Fitting a minibinder to a lipocalin-like sheet

An exposed beta sheet poses an awkward chemical problem. At this site, on a lipocalin-like domain-containing protein from Chitinophagaceae, leucines and aromatic rings lie among lysines, an arginine and aspartates. A binder has to cover the greasy parts while leaving the charges with water or a suitable partner.

Target sequence: MALAVSTIFAFCSKSNDTNNSYSGKWELRITDNGSTGYKEHAEGNGNKFLISDDSLYCFANHKLQYTRAFTLVKDTLRGYGEDRLADKLVSDDDYLSTHFFEVSNNNLTVYTGIPAADGGKAVYVRIN

Starting minibinder, 64 residues: QNVDKDEYEEVRIDLSNLDDYDYEFDEDSIVFKRKDSDKEVLYSKGEYDKKEGKNYITLWVKKN

Predicted starting complex, target first:
């Protein structure tokens, strides 16, 4: 997804798409998947996403694991509650292209995989 | 970002081979530092090579 040029003078309300709500630093707090079940993760754990306009940086245990260019497109998220439109990640990395992102109240939820196979959910909180 | 190529050497590194570097988030960017040097290091970009399945990063390392 290219950063849309938002004019500050225009409709810079909360409906403005130029402020990418995903941009920022996010640290893991919850994982819930079929293999490891529900787990909570302490503050300062070092499992993070840094998300810019067109790139994401993934850290595991304080170590940079990958960087990826990406965009987001609306698609139907299925199997995680009610079917609904959500932001699907599009990347040259085929595995990441199975991911959906959802932001609410400074929480970033990442849904992975296909629910019938080995789908999972991770919840991150925005940090400074 | 414009980098003075007379002052900085471009280094392209396989992400799996970052043992010589420390890195951290600083505000809204990732910052790198060589473990055994005080020379300035600037982050340029990351690249994913789908054919090789490898992640590269490009750094600019101060020459002197």

Nothing here is measured in a lab; every structure and every effect on binding is a model's prediction.

At the start, binder residues L15, Y23, F25 and I30 cover a patch that includes the target's L50, Y57, F59 and L64. Binder N55 hydrogen-bonds to target R68 and the backbone of target T67, while binder K50 forms a salt bridge with target D94. Each step mutates the baseline, meaning the best design so far. Residues belong to the binder unless identified as the target's.

Step 1. Would I30M's partner mutation N55->H, made together with I30->M, be expected to strengthen the binder's grip?

Prediction: Yes, greatly. On strand 3, I30 touches only target Y57, whereas the longer, flexible methionine reaches target L50, I51 and S52 and makes a backbone hydrogen bond to target Y57. On strand 5, H55 stays against target Y66 but gives up the asparagine's hydrogen bonds. Wider coverage of the sheet may explain the gain, though neither mutation is tested alone. Both enter the baseline.

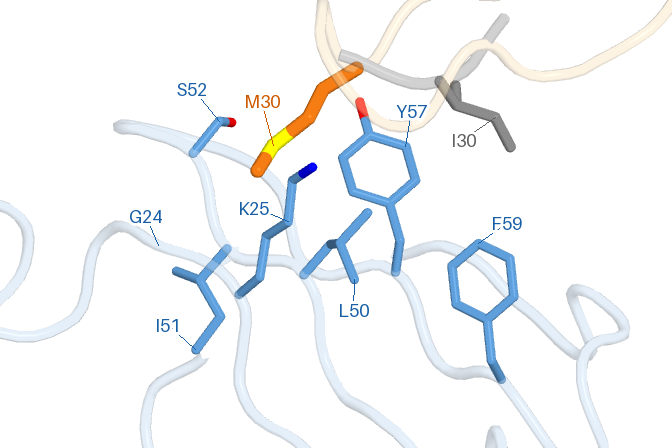
I30->M, with the old side chain in gray, the new in orange, and target residues including L50, I51, S52 and Y57 in blue. Here and below, any dashes link polar atoms that lie close in one sampled model; the text goes by what most predictions agree on, which may be fewer bonds.

Step 2. Does a variant with L15->K and E27->F at least equal the baseline in predicted binding?

Prediction: Yes, it roughly matches it. The binder sits differently, however. Loop residue 15 trades target Y66 for target Y95 and a salt bridge with target D118. Loop residue 27 leaves its salt bridge with target K48 and its contacts with target L50 and F59, settling against target N33 and S35. The new arrangement offers no clear advantage, so the baseline stays.

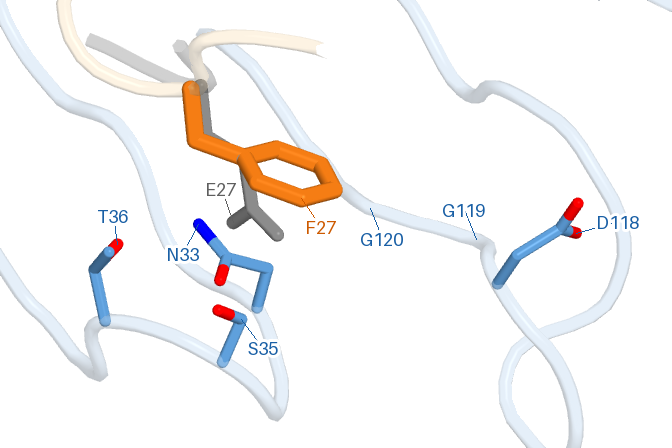
E27->F near target N33, S35 and D118, with the old binder laid onto the new pose.

Step 3. Would ordering M30->A with Y43->D give me a better predicted binder?

Prediction: No, a worse one. Alanine only grazes the surface that M30 covers. On strand 4, Y43 lies against target Y57 and hydrogen-bonds to it, while aspartate finds no lasting partner. Both positions lose contact, and this step alone cannot apportion the cost.

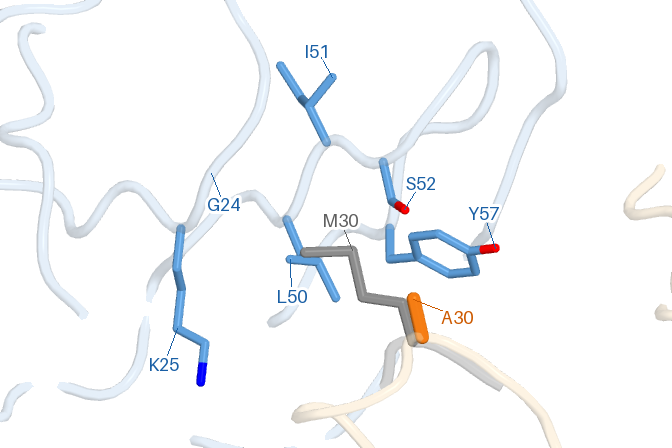
M30->A beside target L50, I51, S52 and Y57.

Step 4. With K45->M and E47->Q, would the modelled binder lose grip?

Prediction: Yes, its grip would loosen. Both sit on strand 4. Methionine remains against target R68 and A69 and adds target T67, but lacks the amino group that lets lysine hydrogen-bond to target S55. Position 47 only brushes target R68 either way. The lost hydrogen bond may matter, as may I57 parting from target T67.

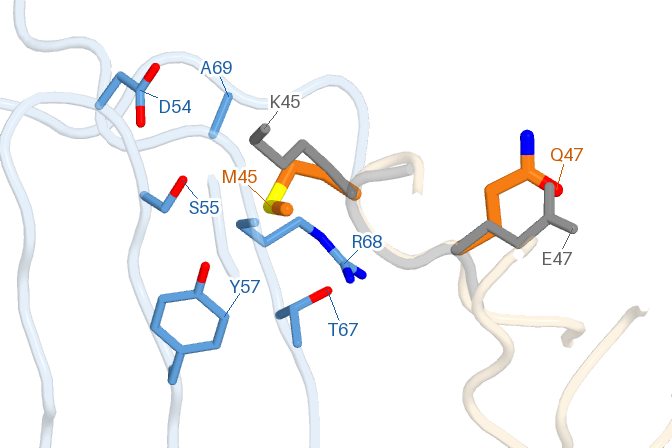
K45->M and E47->Q with target S55, T67, R68 and A69.

Step 5. Are F25->L and E47->P predicted to strengthen or weaken binding?

Prediction: They weaken it. On strand 2, F25 spans target Y57, F59 and L64, and the smaller leucine no longer reaches the last of these. Proline loses the faint contact with target R68 and generally suits strands poorly because it lacks a backbone NH. Either change could be responsible.

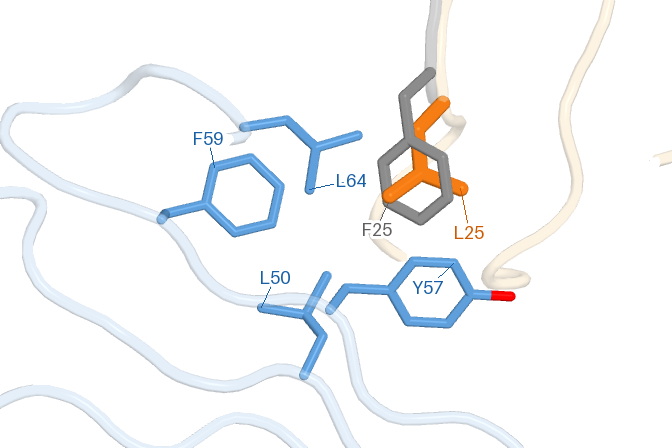
F25->L among target L50, Y57, F59 and L64.

Step 6. Does pairing M30->A with Y43->A reduce the computed affinity?

Prediction: No, it leaves it about as is. A30 touches only target Y57, A43 has no stable contact, and F25 picks up target L50, perhaps compensating. This variant differs from step 3 only at position 43, so aspartate is worse there than alanine, possibly because a charge is costly beside the sheet's oily patch. The baseline is kept.

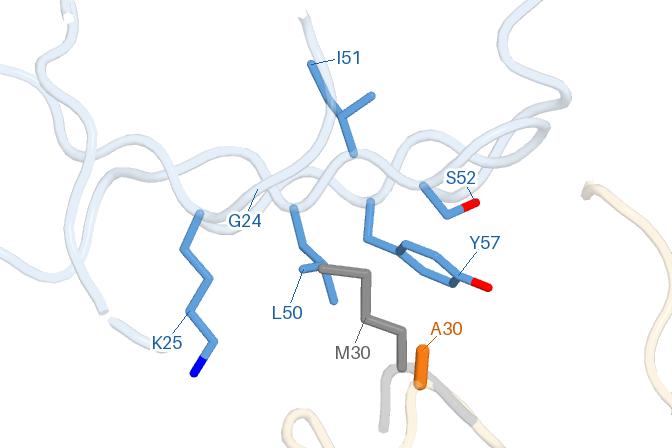
M30->A with target K25, L50, S52 and Y57.

Step 7. Would Y43->T and S44->M tighten the predicted hold on the target?

Prediction: No, they weaken it. Threonine loses the tyrosine's contact and hydrogen bond with target Y57, and methionine loses the serine's light touch on target T67. K45 also leaves target A69. Since step 6 removes Y43 without a net penalty, these contacts do not fully explain the decline.

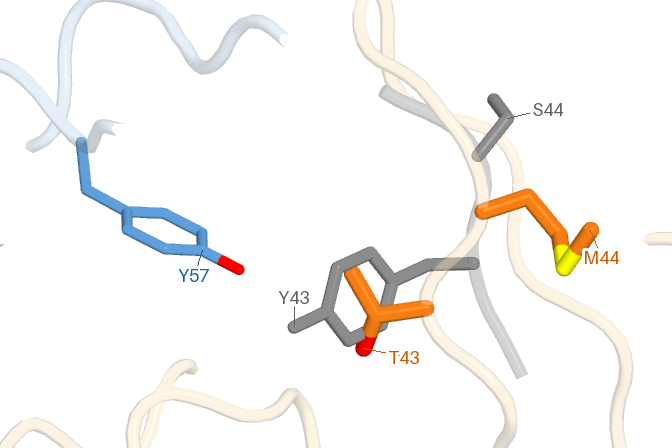
Y43->T and S44->M beside target Y57.

Step 8. I need predicted binding at least as good as the baseline's. Do E27->D and Y48->M clear that bar?

Prediction: No, they fall far short. Aspartate keeps the charge but is one carbon shorter, and it loses target K48, L50 and F59. Position 48, on strand 4, is marginal before and after. The binder shifts, pulling F25 off target F59 and L64 and breaking the salt bridge from D28 to target K25. Reach may therefore matter at position 27.

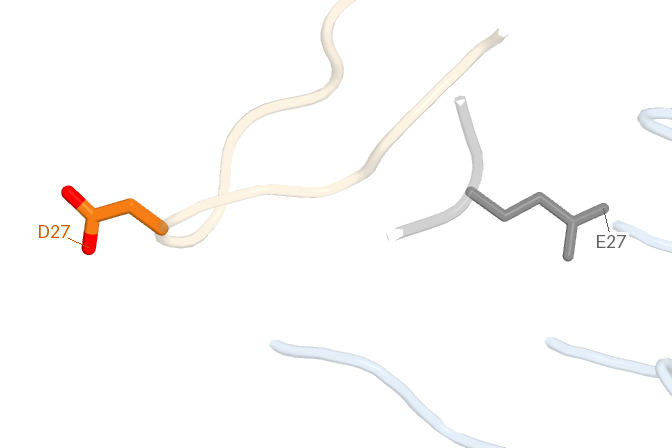
E27->D, with the old binder laid onto the new pose and no target residue near enough to draw.

Step 9. Should I expect a better binder from F32->Y with K45->Y?

Prediction: No, a much worse one. On strand 3, Y32 keeps the contact with target L64 and adds a hydrogen bond to target T67. Y45, however, loses the lysine's contacts with target S55, R68 and A69, and I57 leaves target T67. As in step 4, a slender side chain with a polar tip seems to suit position 45, though Y32 may share the blame.

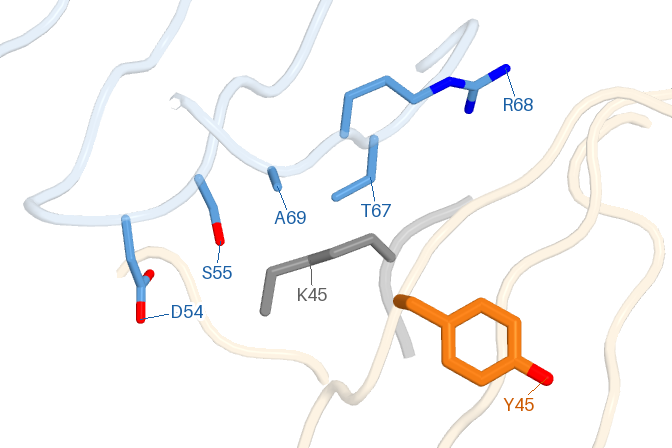
K45->Y near target S55, T67, R68 and A69.

Step 10. If E27->Q and H55->Y were made, would the predicted grip loosen?

Prediction: Yes, it would. Glutamine still lies across target L50 and F59, but a neutral hydrogen bond replaces the salt bridge to target K48. Y55 keeps target Y66, adds target Y95 and hydrogen-bonds to the backbone of target T67. The lost charge pair may outweigh those additions, or the larger ring may carry a cost of its own.

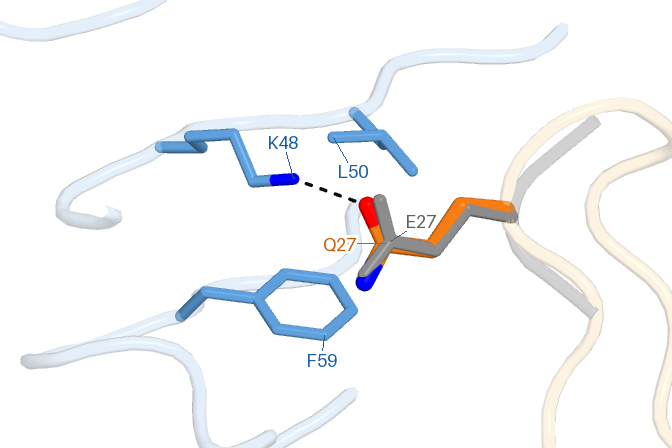
E27->Q beside target K48, L50 and F59.

Step 11. Which way are M30->Q and I57->M predicted to move binding?

Prediction: Toward much weaker binding. Glutamine is close to methionine in length but retains only the contact with target L50, and the backbone hydrogen bond to target Y57 disappears. On strand 5, residue 57 touches target T67 in both versions. A polar amide plausibly fits poorly on this leucine-bearing surface, although its effect is not isolated.

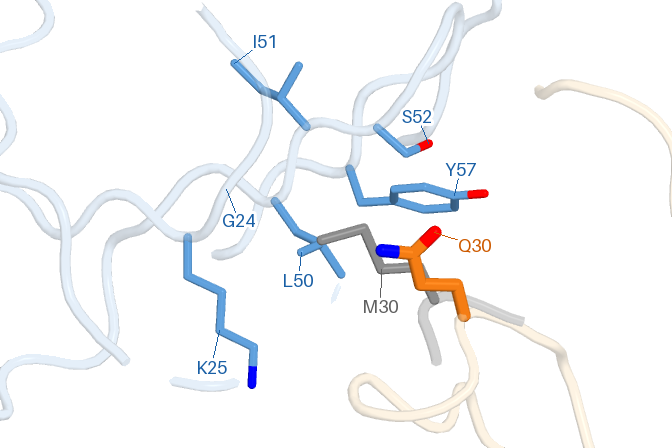
M30->Q with target L50, I51, S52 and Y57.

Step 12. Do Y48->R and H55->I lower the modelled affinity?

Prediction: Yes, sharply. Y48 skims target R68 and D93, while arginine skims only the latter. Isoleucine rests against target Y66 as histidine does, and I57 loses target T67. Repulsion between the new arginine and target R68 is conceivable, but such small contact changes leave the size of the drop unexplained.

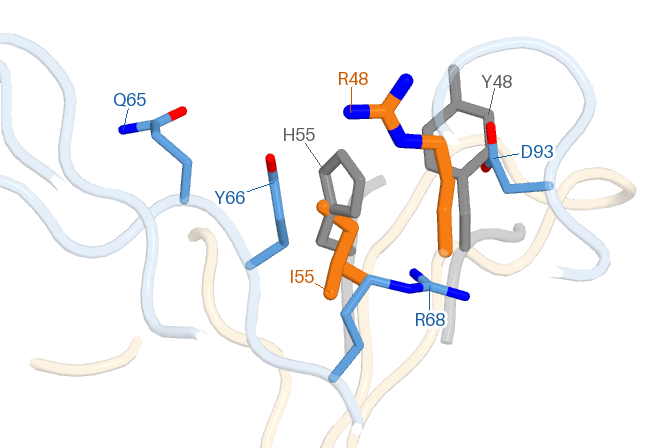
H55->I and Y48->R with target Q65, Y66, R68 and D93.

Step 13. Would M30->V and G46->D strengthen the computed grip?

Prediction: No, they weaken it severely. The binder can no longer be placed reliably, so there are no new contacts to interpret. Valine is shorter than methionine and branches near the backbone, while aspartate adds bulk and charge where G46, on strand 4, approaches target T67 and R68. Either might disturb the fit.

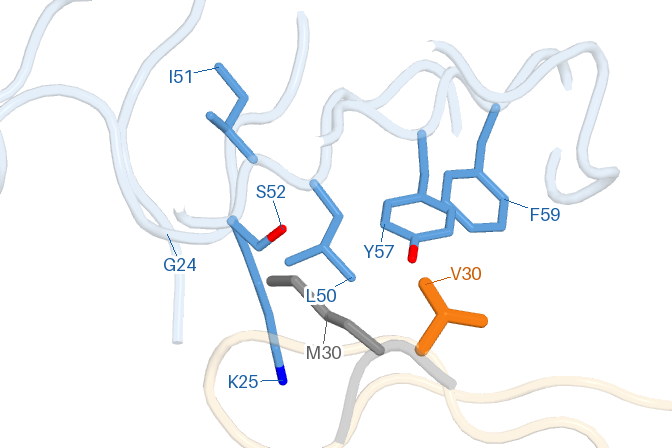
M30->V with target L50, S52, Y57 and F59.

Step 14. Is a variant carrying E27->L and E47->I expected to bind at least as well as the baseline?

Prediction: No, it misses by a wide margin. Leucine preserves the contacts with target L50 and F59 but cannot form the salt bridge to target K48. Residue 47 still hardly meets target R68, and I57 loses target T67. Together with step 10, this suggests that the glutamate's charge matters in this pose.

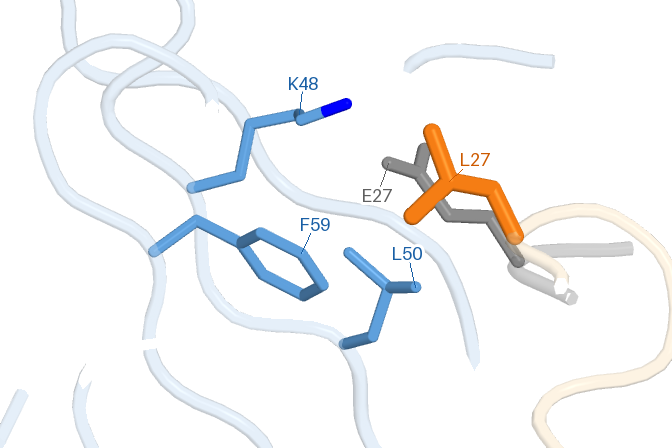
E27->L beside target K48, L50 and F59.

Step 15. Would ordering M30->I with Y43->K improve on the baseline's predicted binding?

Prediction: No, it gives a worse binder. The restored isoleucine touches target Y57 and L64 but leaves target L50, I51 and S52. K43 lies against target Y57 without the tyrosine's hydrogen bond. The cost may be spread more widely, since F25 loses target Y57 and L64, and E27 loses its salt bridge.

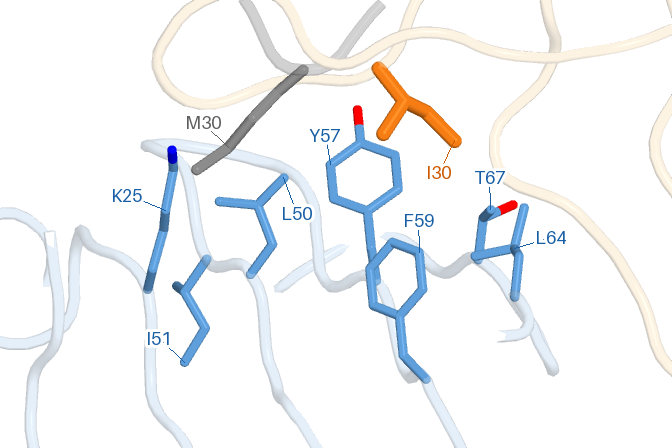
M30->I among target L50, Y57, F59 and L64.

Step 16. Would Y43->G and E47->D cost the binder any modelled grip?

Prediction: No, its grip stays about the same. Glycine gives up target Y57, and D47 only grazes target T67, R68 and D93. Elsewhere, K45 gains a salt bridge with target D92 and H55 a hydrogen bond to target Y95, which may offset the loss. Neither mutation is carried forward.

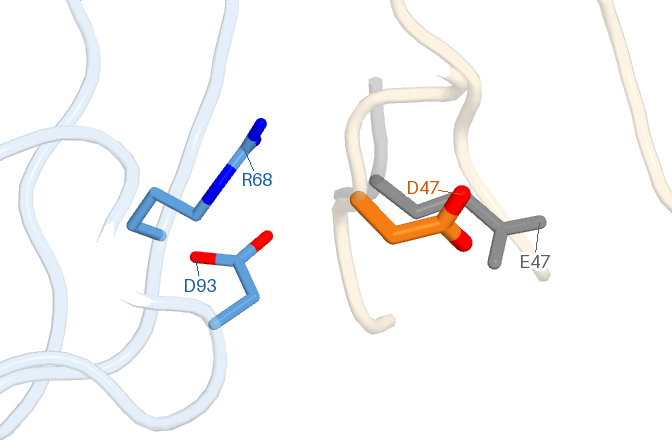
E47->D near target R68 and D93.

Step 17. Is the combination of E27->L and M30->N predicted to strengthen or weaken binding?

Prediction: It weakens it greatly. No trustworthy bound arrangement emerges. Leucine removes the charge that pairs with target K48, and asparagine puts a short polar group where methionine covers target L50. Disturbing both neighbours of that target leucine may be more than the interface can absorb.

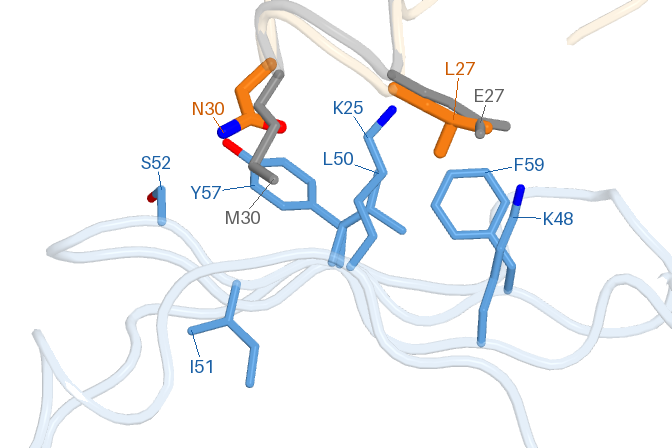
M30->N and E27->L laid onto the earlier design's pose, with target K48, L50, Y57 and F59.

Step 18. Do S44->K and I57->V reduce the predicted affinity?

Prediction: No, they raise it. K44 has no lasting target contact, where serine brushes target T67, and the smaller V57 draws back from that same threonine. Y43 now lies against target T67 and hydrogen-bonds to it. Trimming residue 57 may make room for the tyrosine, but the two mutations cannot be separated. Both join the baseline.

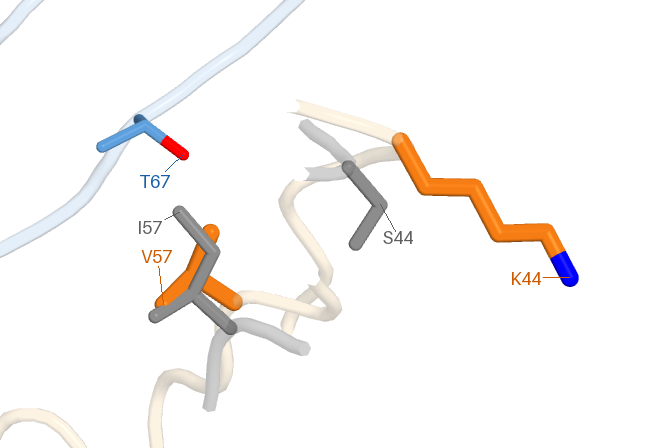
I57->V and S44->K beside target T67.

The best design overall carries I30->M, S44->K, N55->H and I57->V. It is predicted to bind far better than the start, with a confidently modelled interface.

Final sequence: QNVDKDEYEEVRIDLSNLDDYDYEFDEDSMVFKRKDSDKEVLYKKGEYDKKEGKHYVTLWVKKN

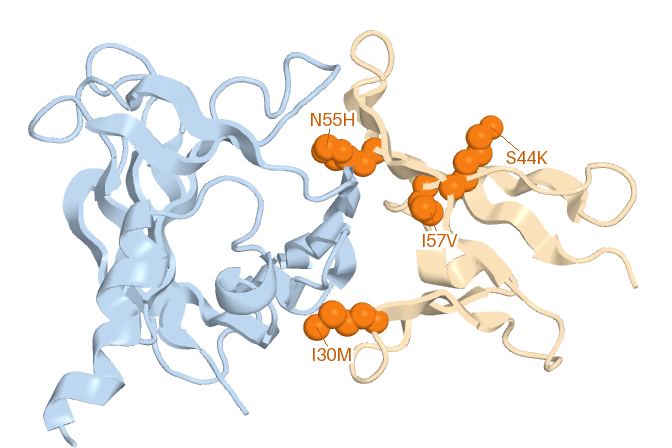
The final complex, with the target in pale blue, the binder in pale orange and side chains that differ from the start as orange spheres.

The predictions favor a hydrophobic centre with matched charges around it. Phenylalanines at 25 and 32 and a flexible methionine at 30 cover the target's L50, Y57, F59 and L64. Glutamate at 27 supplies both the reach and the charge for target K48, while D28 and K50 pair with target K25 and D94. L15, Y48 and H55 cover the target's Y66 and Y95. Y43 meets target T67 alongside a small valine at 57, although some earlier variants manage without that ring.

Because the mutations come in pairs, the cautions are inferences. The predictions favor avoiding polar or beta-branched residues at 30, aspartate at 43, a smaller side chain at 25 and, in this pose, a shorter or uncharged one at 27. They also favor keeping lysine at 45, tyrosine at 48 and histidine at 55, since every variant that replaces one of them fares worse.